# Pairing with an exposed strand on a DUF3617 family protein

An exposed β-strand poses an awkward chemical problem. Its backbone offers hydrogen bonds, but water already satisfies them, so a binder must replace that water while also accommodating the side chains nearby. On our target, a DUF3617 family protein from Alphaproteobacteria, those side chains were a mixture of oily, aromatic and charged groups.

The target sequence: MKQKSLFSAAMIAALAFSFSTVASDDEGDKKELTRGEKRLEKIERDYEPTGKTRYCVNLRFLRDSKIIDDKTIFFHGLGKTGYMNRMSNRCARLAQEERFMYSTSISQLCKGEIITVLDSFGRQWGSCSLGKFEEWKKKDKDDKEQEKDDQ

The starting minibinder, 64 residues long: MLFDLSDPNAPPIDVPLERVNDIAEMARRLGRLYLLEWDDEDGSTRNRVYIGKDGSVMYFQEPQ

Here is the predicted structure of the unmutated complex.
């Protein structure tokens, strides 16, 4: 569709006529998934929530993390375990920068731990507090049927 | 990879991430700075753990 044409504005009815130039949401509201949304789709394909939550996770069990959006981080754990952390408040620019830090002296990462968003120059943009760690595990039913052959 | 930041001539060594707490204790006991660095599986994100002389841990994540 030639959205660029002013016709698009005319076809708004189909695309976004009143145009939803509702500008504020135009960026990425269509079928174009954000990077975090693509990550979440992959995580949900491979993992399922267990219903268990943890207040803390020992650092030795964490591998890496994927930022889903400004208030959601998925931490890959050991083996088939992962942890979804949903914060109660948005961390401004977390998903945009994909760069954050935290400090701890207790060898654990816990609910309430402060993370700080950084820009590419290392400047701090803001801080927010982690929520609980929701345990997720790789799906065992589908994986079980193929786990011996999927290698 | 583990880097000894207190000795620029020391070669980095391959240390499992499970050892992070042991490394933090070693940093505290020896008064040395360490960096544990790794990339995620698809290489799009670099992870760094700086381990201070007091055994504290500072984690950074950045895209690459």

All the structures and effects here came from computational assessment of the interface, and none from experiment. Each variant made one substitution in the template, meaning the best design up to that point, and was compared with it. Substituted residues always belonged to the binder.

## The first helix, the pairing strand and the loop

We begin in the binder's first helix with Glu18→Pro. The glutamate formed a salt bridge with target Arg63 and rested against target Leu78. This substitution was expected to reduce affinity. The binder shifted to another pose, with proline only grazing target Arg63 and Asp64. Losing the charge pair probably contributed, and proline may also have disturbed the helix.

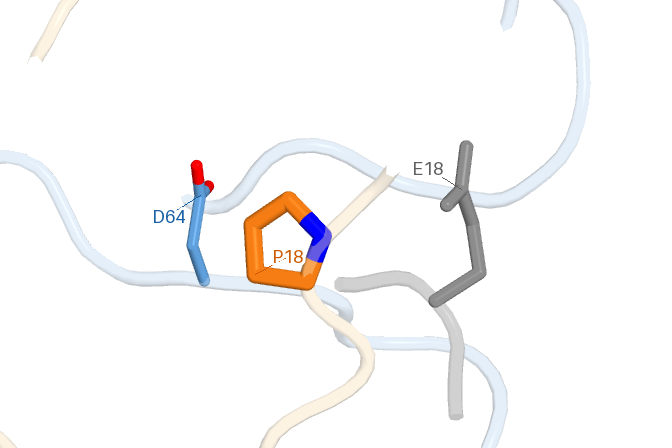
Glu18→Pro near target Asp64, with the binders overlaid, the old side chain in gray, the new one in orange and the target in blue. Throughout, dashed lines are the polar contacts of just the one model drawn; the description keeps to bonds found in a majority of the models.

Val57→Ser took us to the binder's fourth strand, which paired with the target. Valine touched target Leu59 and shared a backbone hydrogen bond with target Thr104. A large reduction in affinity was expected, and the variant could not be placed reliably on the target. With no contacts to inspect, we can only suspect that a hydroxyl was unwelcome beside the leucine.

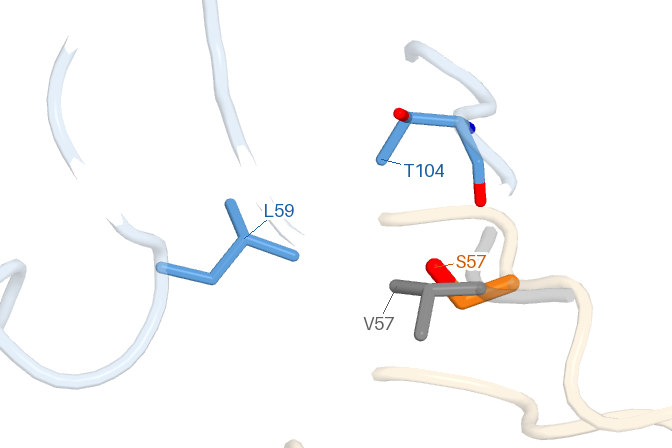
Val57→Ser overlaid on the template, with target Leu59 and Thr104.

In a binder loop, Asp40→Ser replaced a carboxylate that lay against target Asp64 and paired with target Lys66. The change was expected to enhance affinity, and Ser40 entered the template. Serine stayed against Asp64 but gave up the salt bridge. Elsewhere, binder Val57 gained packing with target Thr104, and binder Ser44 lost a hydrogen bond to target Arg35. Perhaps a small, neutral residue relieved repulsion between the two aspartates without crowding the loop.

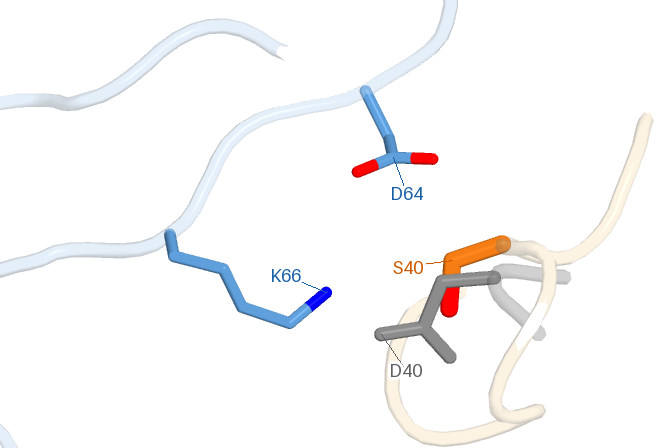
Asp40→Ser beside target Asp64 and Lys66.

Back in the helix, Asn21→Ser shortened a side chain that hydrogen-bonded to target Asn58 and touched target Ser107. Affinity was expected to fall. Serine kept the hydrogen bond but lost Ser107, suggesting that asparagine's length let it serve both partners.

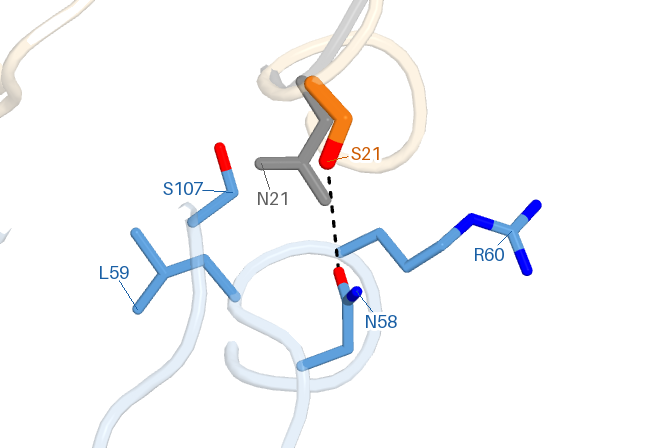
Asn21→Ser with target Asn58, Leu59, Arg60 and Ser107.

## Along the fourth strand

Tyr59→His exchanged one ring for another. Tyrosine lay against target Phe100 and Tyr102, pairing with the latter's backbone. Predicted affinity was essentially unchanged, so tyrosine stayed. Histidine lost Phe100 but kept both interactions with Tyr102 and added a hydrogen bond to it, plausibly an even trade.

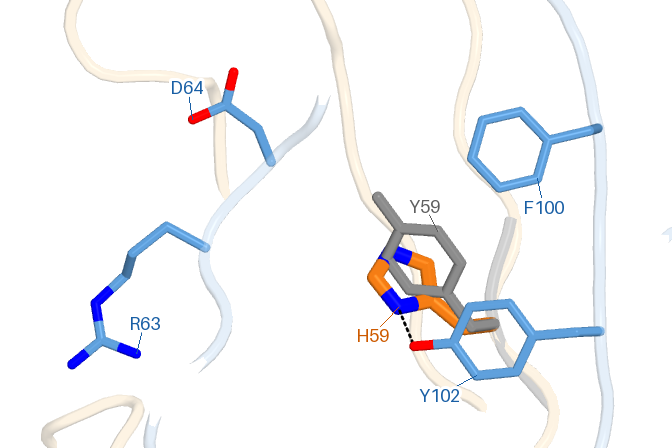
Tyr59→His near target Phe100 and Tyr102.

Val57→Ala trimmed the side chain that now touched both Leu59 and Thr104 of the target. This was expected to leave affinity about the same, and the template kept valine. Alanine retained only the backbone bond to Thr104, while binder Asn21 gained a hydrogen bond to target Ser107. Since a small residue was tolerated, serine's earlier trouble probably came from its polarity.

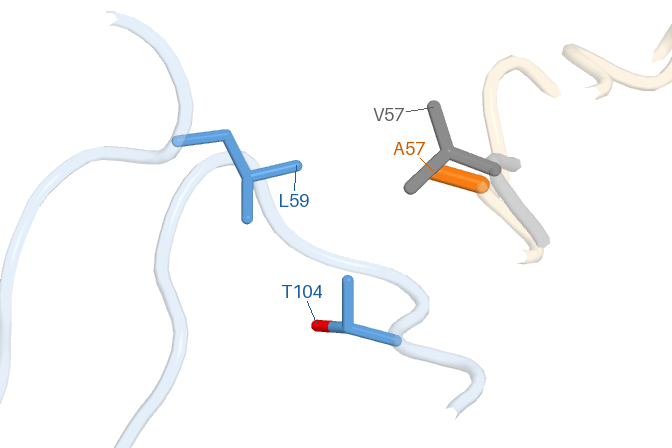
Val57→Ala beside target Leu59 and Thr104.

Gln61→Glu altered charge while preserving shape. Glutamine hydrogen-bonded to the side chain and backbone of target Ser65, paired with the backbone of target Phe100, and rested on both residues. The substitution was expected to reduce affinity sharply. In a different pose, glutamate paired with the backbones of target Tyr102 and Thr104 and bonded to target Ser103. A carboxylate cannot donate hydrogen bonds, which may have made the original site unsuitable.

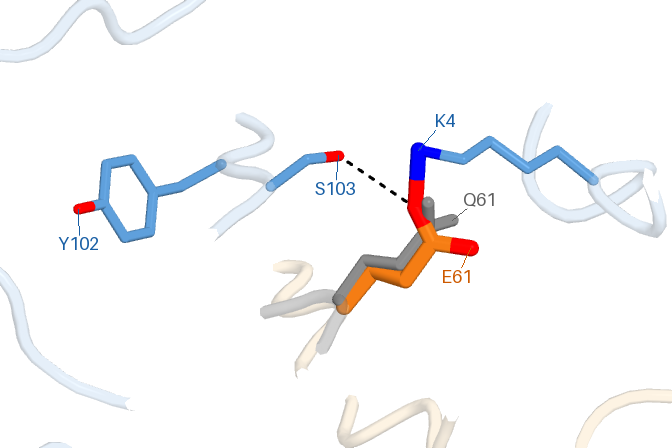
Gln61→Glu with the binders overlaid, near target Lys4, Tyr102 and Ser103.

## Around the target's arginines and aromatic rings

Leu17→Pro changed a helix residue that leaned on target Arg63. It was expected to enhance affinity, and Pro17 joined Ser40 in the template. Proline still touched Arg63, and binder Asn21 gained a hydrogen bond to the backbone of target Ser107. Binder Val20 and Ser56 lost contact with target Arg60 and Ser105, respectively. Proline often suits the start of a helix and may have steadied this one, without costing a salt bridge as it had at position 18.

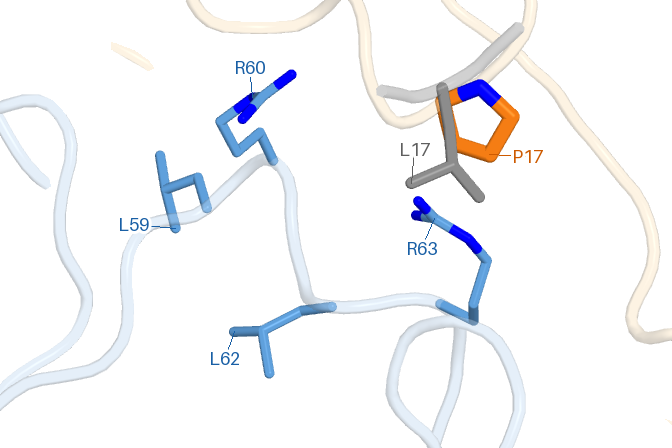
Leu17→Pro with target Leu59, Arg60, Leu62 and Arg63.

Glu62→Met removed the charge from a strand residue that lay along target Arg99 and formed a salt bridge with it. Little change in affinity was expected, and glutamate remained. Methionine preserved the packing, while binder Ser56 regained target Ser105. Contact along the arginine apparently mattered more than the charge pair.

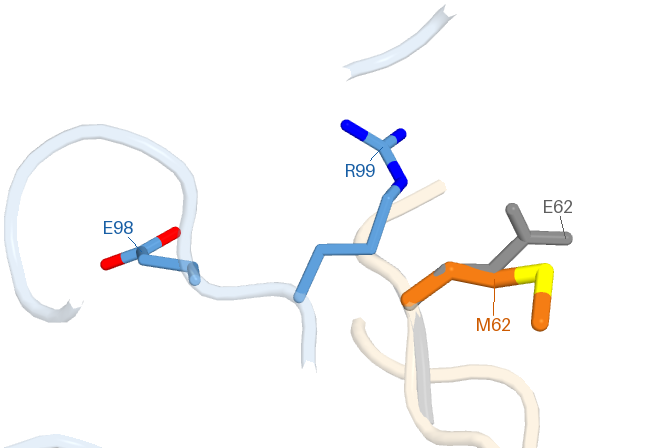
Glu62→Met beside target Glu98 and Arg99.

Tyr59→Ala took away the ring that met target Phe100 and Tyr102. This variant was expected to have reduced affinity. Alanine kept the backbone bond and some packing with Tyr102 but lost Phe100, and the binder's helix contacts shifted. Histidine had also lost Phe100, so the likely difference was that a methyl group offered neither a ring nor an extra hydrogen bond in return.

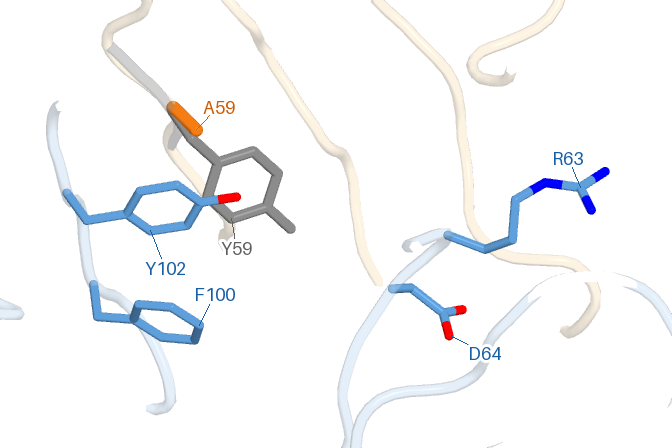
Tyr59→Ala near target Phe100 and Tyr102.

With Gln61→Phe, a ring replaced the amide that bonded to target Ser65 beside target Phe100. The predicted effect was a reduction in affinity. Phenylalanine kept the backbone pairing and touched target Ser65, Ile67, Glu98 and Phe100, but both hydrogen bonds to Ser65 disappeared, and binder Pro63 lost Glu98. Broader packing seemingly could not repay those polar bonds.

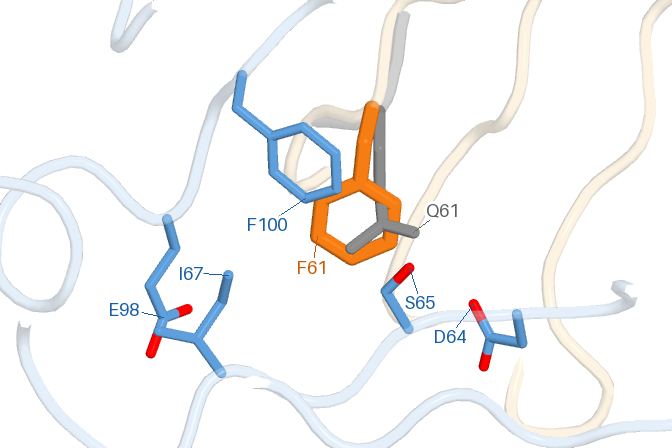
Gln61→Phe among target Ser65, Ile67, Glu98 and Phe100.

Next door, Phe60→Val shrank a side chain that covered target Met101 and Leu118. Affinity was expected to hold roughly steady, and phenylalanine was retained. Valine only brushed those residues and target Phe100, while binder Val57 lost target Leu59. The contacts did not explain this tolerance, although valine's preference for strands may have helped.

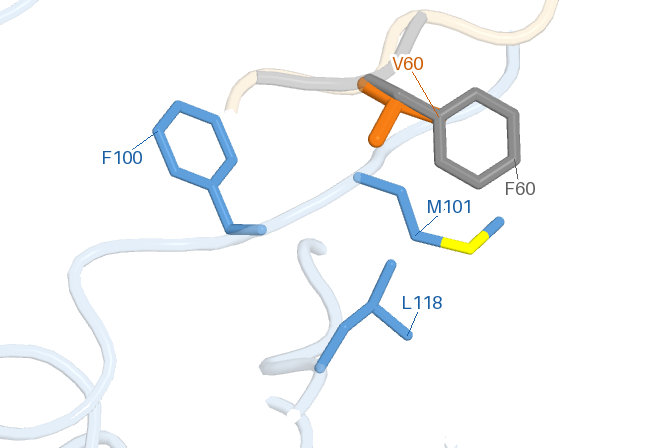
Phe60→Val with target Phe100, Met101 and Leu118.

Tyr59→His then returned on the template carrying Pro17, where tyrosine still met target Phe100 and Tyr102. Again no appreciable change in affinity was expected, and the template stood. Histidine once more exchanged the Phe100 contact for a hydrogen bond to Tyr102, supporting the idea that either ring could serve.

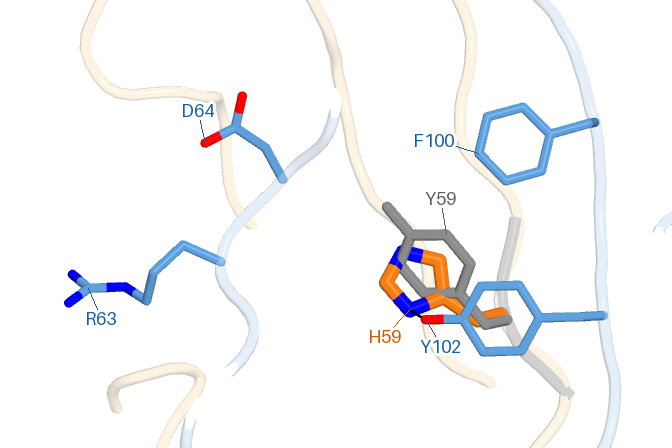
Tyr59→His with target Arg63, Asp64, Phe100 and Tyr102.

## The helix face and the loop beside target Lys66

Val20→Gln put a longer, polar side chain where valine sat against target Leu59. It was expected to reduce affinity. Glutamine made only glancing contact with target Leu59 and Leu62. Binder Asn21 also let go of target Ser107, and binder Val57 of Leu59, so the compact valine probably helped seat its neighbours.

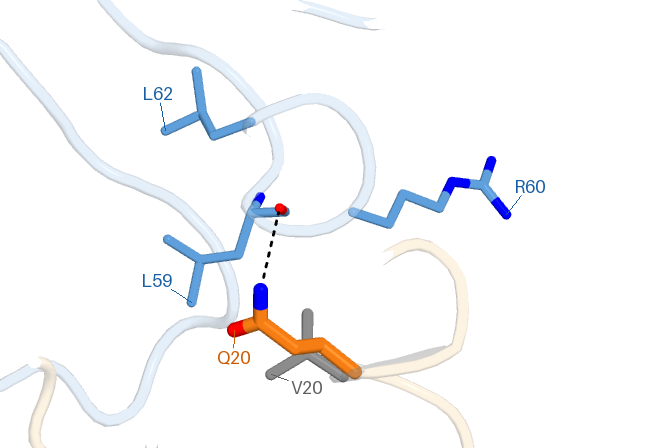
Val20→Gln near target Leu59, Arg60 and Leu62.

Ser44→Phe added bulk at a loop position that scarcely reached target Lys66. The expected effect on affinity was neutral, and serine stayed. The ring found no lasting contact with the target, suggesting that this position lay outside the working interface.

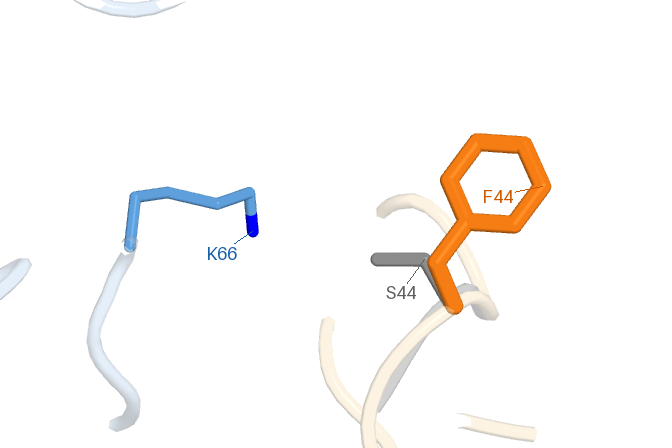
Ser44→Phe with target Lys66.

Ser40→Thr added a single methyl group to the residue resting on target Asp64. This was expected to reduce affinity greatly. Threonine still touched Asp64, and binder Ser56 regained target Ser105, so the contacts offered no explanation. One possibility was that branching close to the backbone strained the loop. Being uncharged was evidently not enough here.

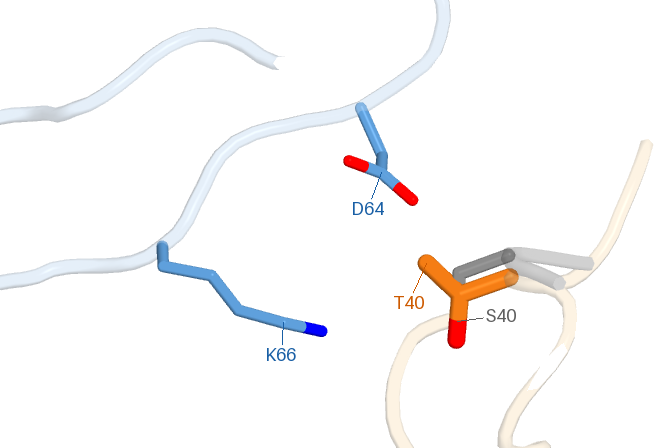
Ser40→Thr beside target Asp64 and Lys66.

## The flanks of the pairing strand

Gln61→Arg lengthened the residue that bonded to target Ser65 and paired with target Phe100, and gave it a positive charge. Enhanced affinity was expected, and Arg61 was carried into the template. Arginine preserved those hydrogen bonds, added one to the backbone of target Glu98, and lay against target Ile67 and Phe100. Binder Ser56 also regained target Ser105. Arginine seemed to combine reach with the hydrogen-bond donors that glutamate and phenylalanine side chains lacked.

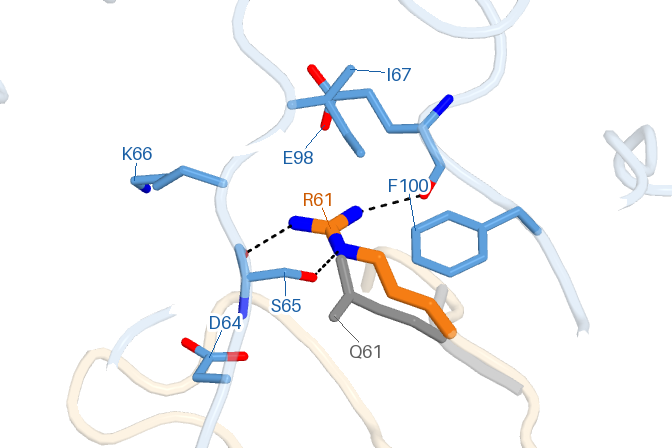
Gln61→Arg among target Ser65, Ile67, Glu98 and Phe100.

Glu62→Ala cut back a side chain that, in this template, lay along target Arg99 without a salt bridge. A steep loss of affinity was predicted. The binder adopted another pose, leaving alanine just within reach of target Thor104. Given the earlier tolerance for methionine, this position probably needed length more than charge.

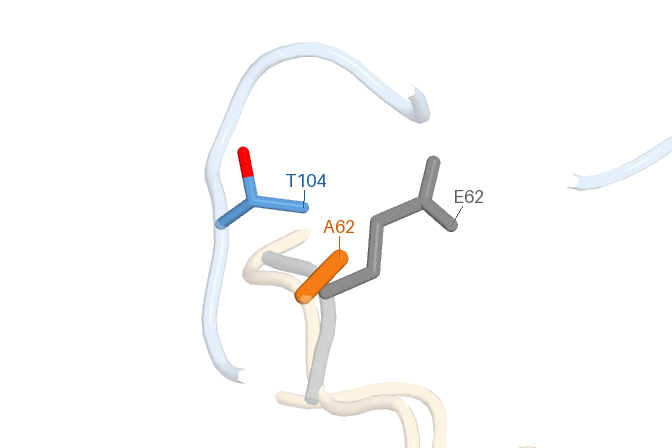
Glu62→Ala with the binders overlaid, near target Thr104.

Ser56→Asn enlarged a strand residue that touched target Ser105. The substitution was expected to reduce affinity severely. The binder sat differently, with asparagine hydrogen-bonded to target Ser65 and resting on target Glu98. The amide may have fitted poorly at the original site, though contacts in a changed pose could not establish that.

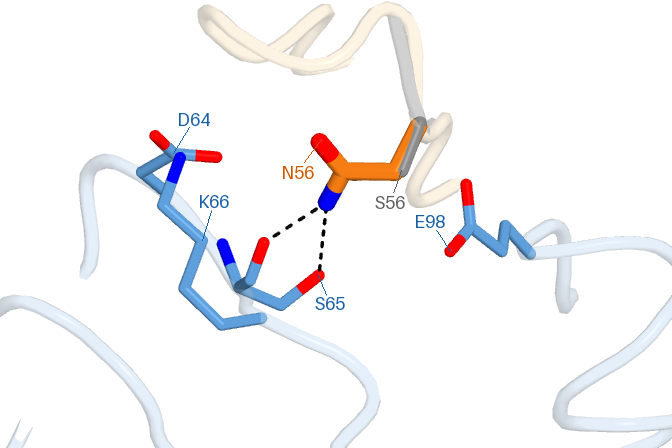
Ser56→Asn with the binders overlaid, near target Ser65 and Glu98.

## What this surface asked of a binder

The best design overall carried Leu17→Pro/Asp40→Ser/Gln61→Arg, which together were expected to enhance affinity greatly over the start.

Its sequence: MLFDLSDPNAPPIDVPPERVNDIAEMARRLGRLYLLEWDSEDGSTRNRVYIGKDGSVMYFREPQ

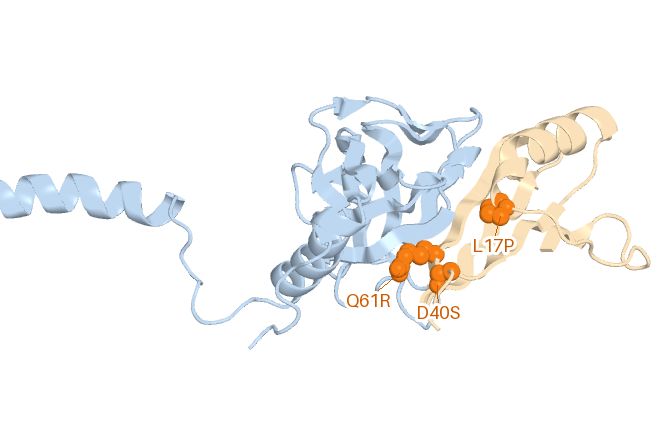
The whole final complex, with the target in pale blue, the binder in pale orange and the substituted side chains as orange spheres.

The predictions favored a binder strand whose positions 57, 59 and 61 paired with the backbones of target Thr104, Tyr102 and Phe100. Along that strand, they preferred a small nonpolar residue at 57, a tyrosine or histidine ring at 59, a long hydrogen-bond donor at 61, and enough length at 62 to lie along target Arg99. Binder positions 44 and 60 tolerated the one replacement tried at each.

In the binder's helix, the predictions favored proline at 17, glutamate at 18 facing target Arg63, compact valine at 20 against target Leu59, and asparagine at 21 between target Asn58 and Ser107. In the loop they favored small, unbranched serine at 40. The choices to avoid were proline at 18, polar replacements at 20 or 57, shortening at 21, threonine at 40, asparagine at 56, alanine at 59 or 62, and an acidic or purely hydrophobic side chain at 61.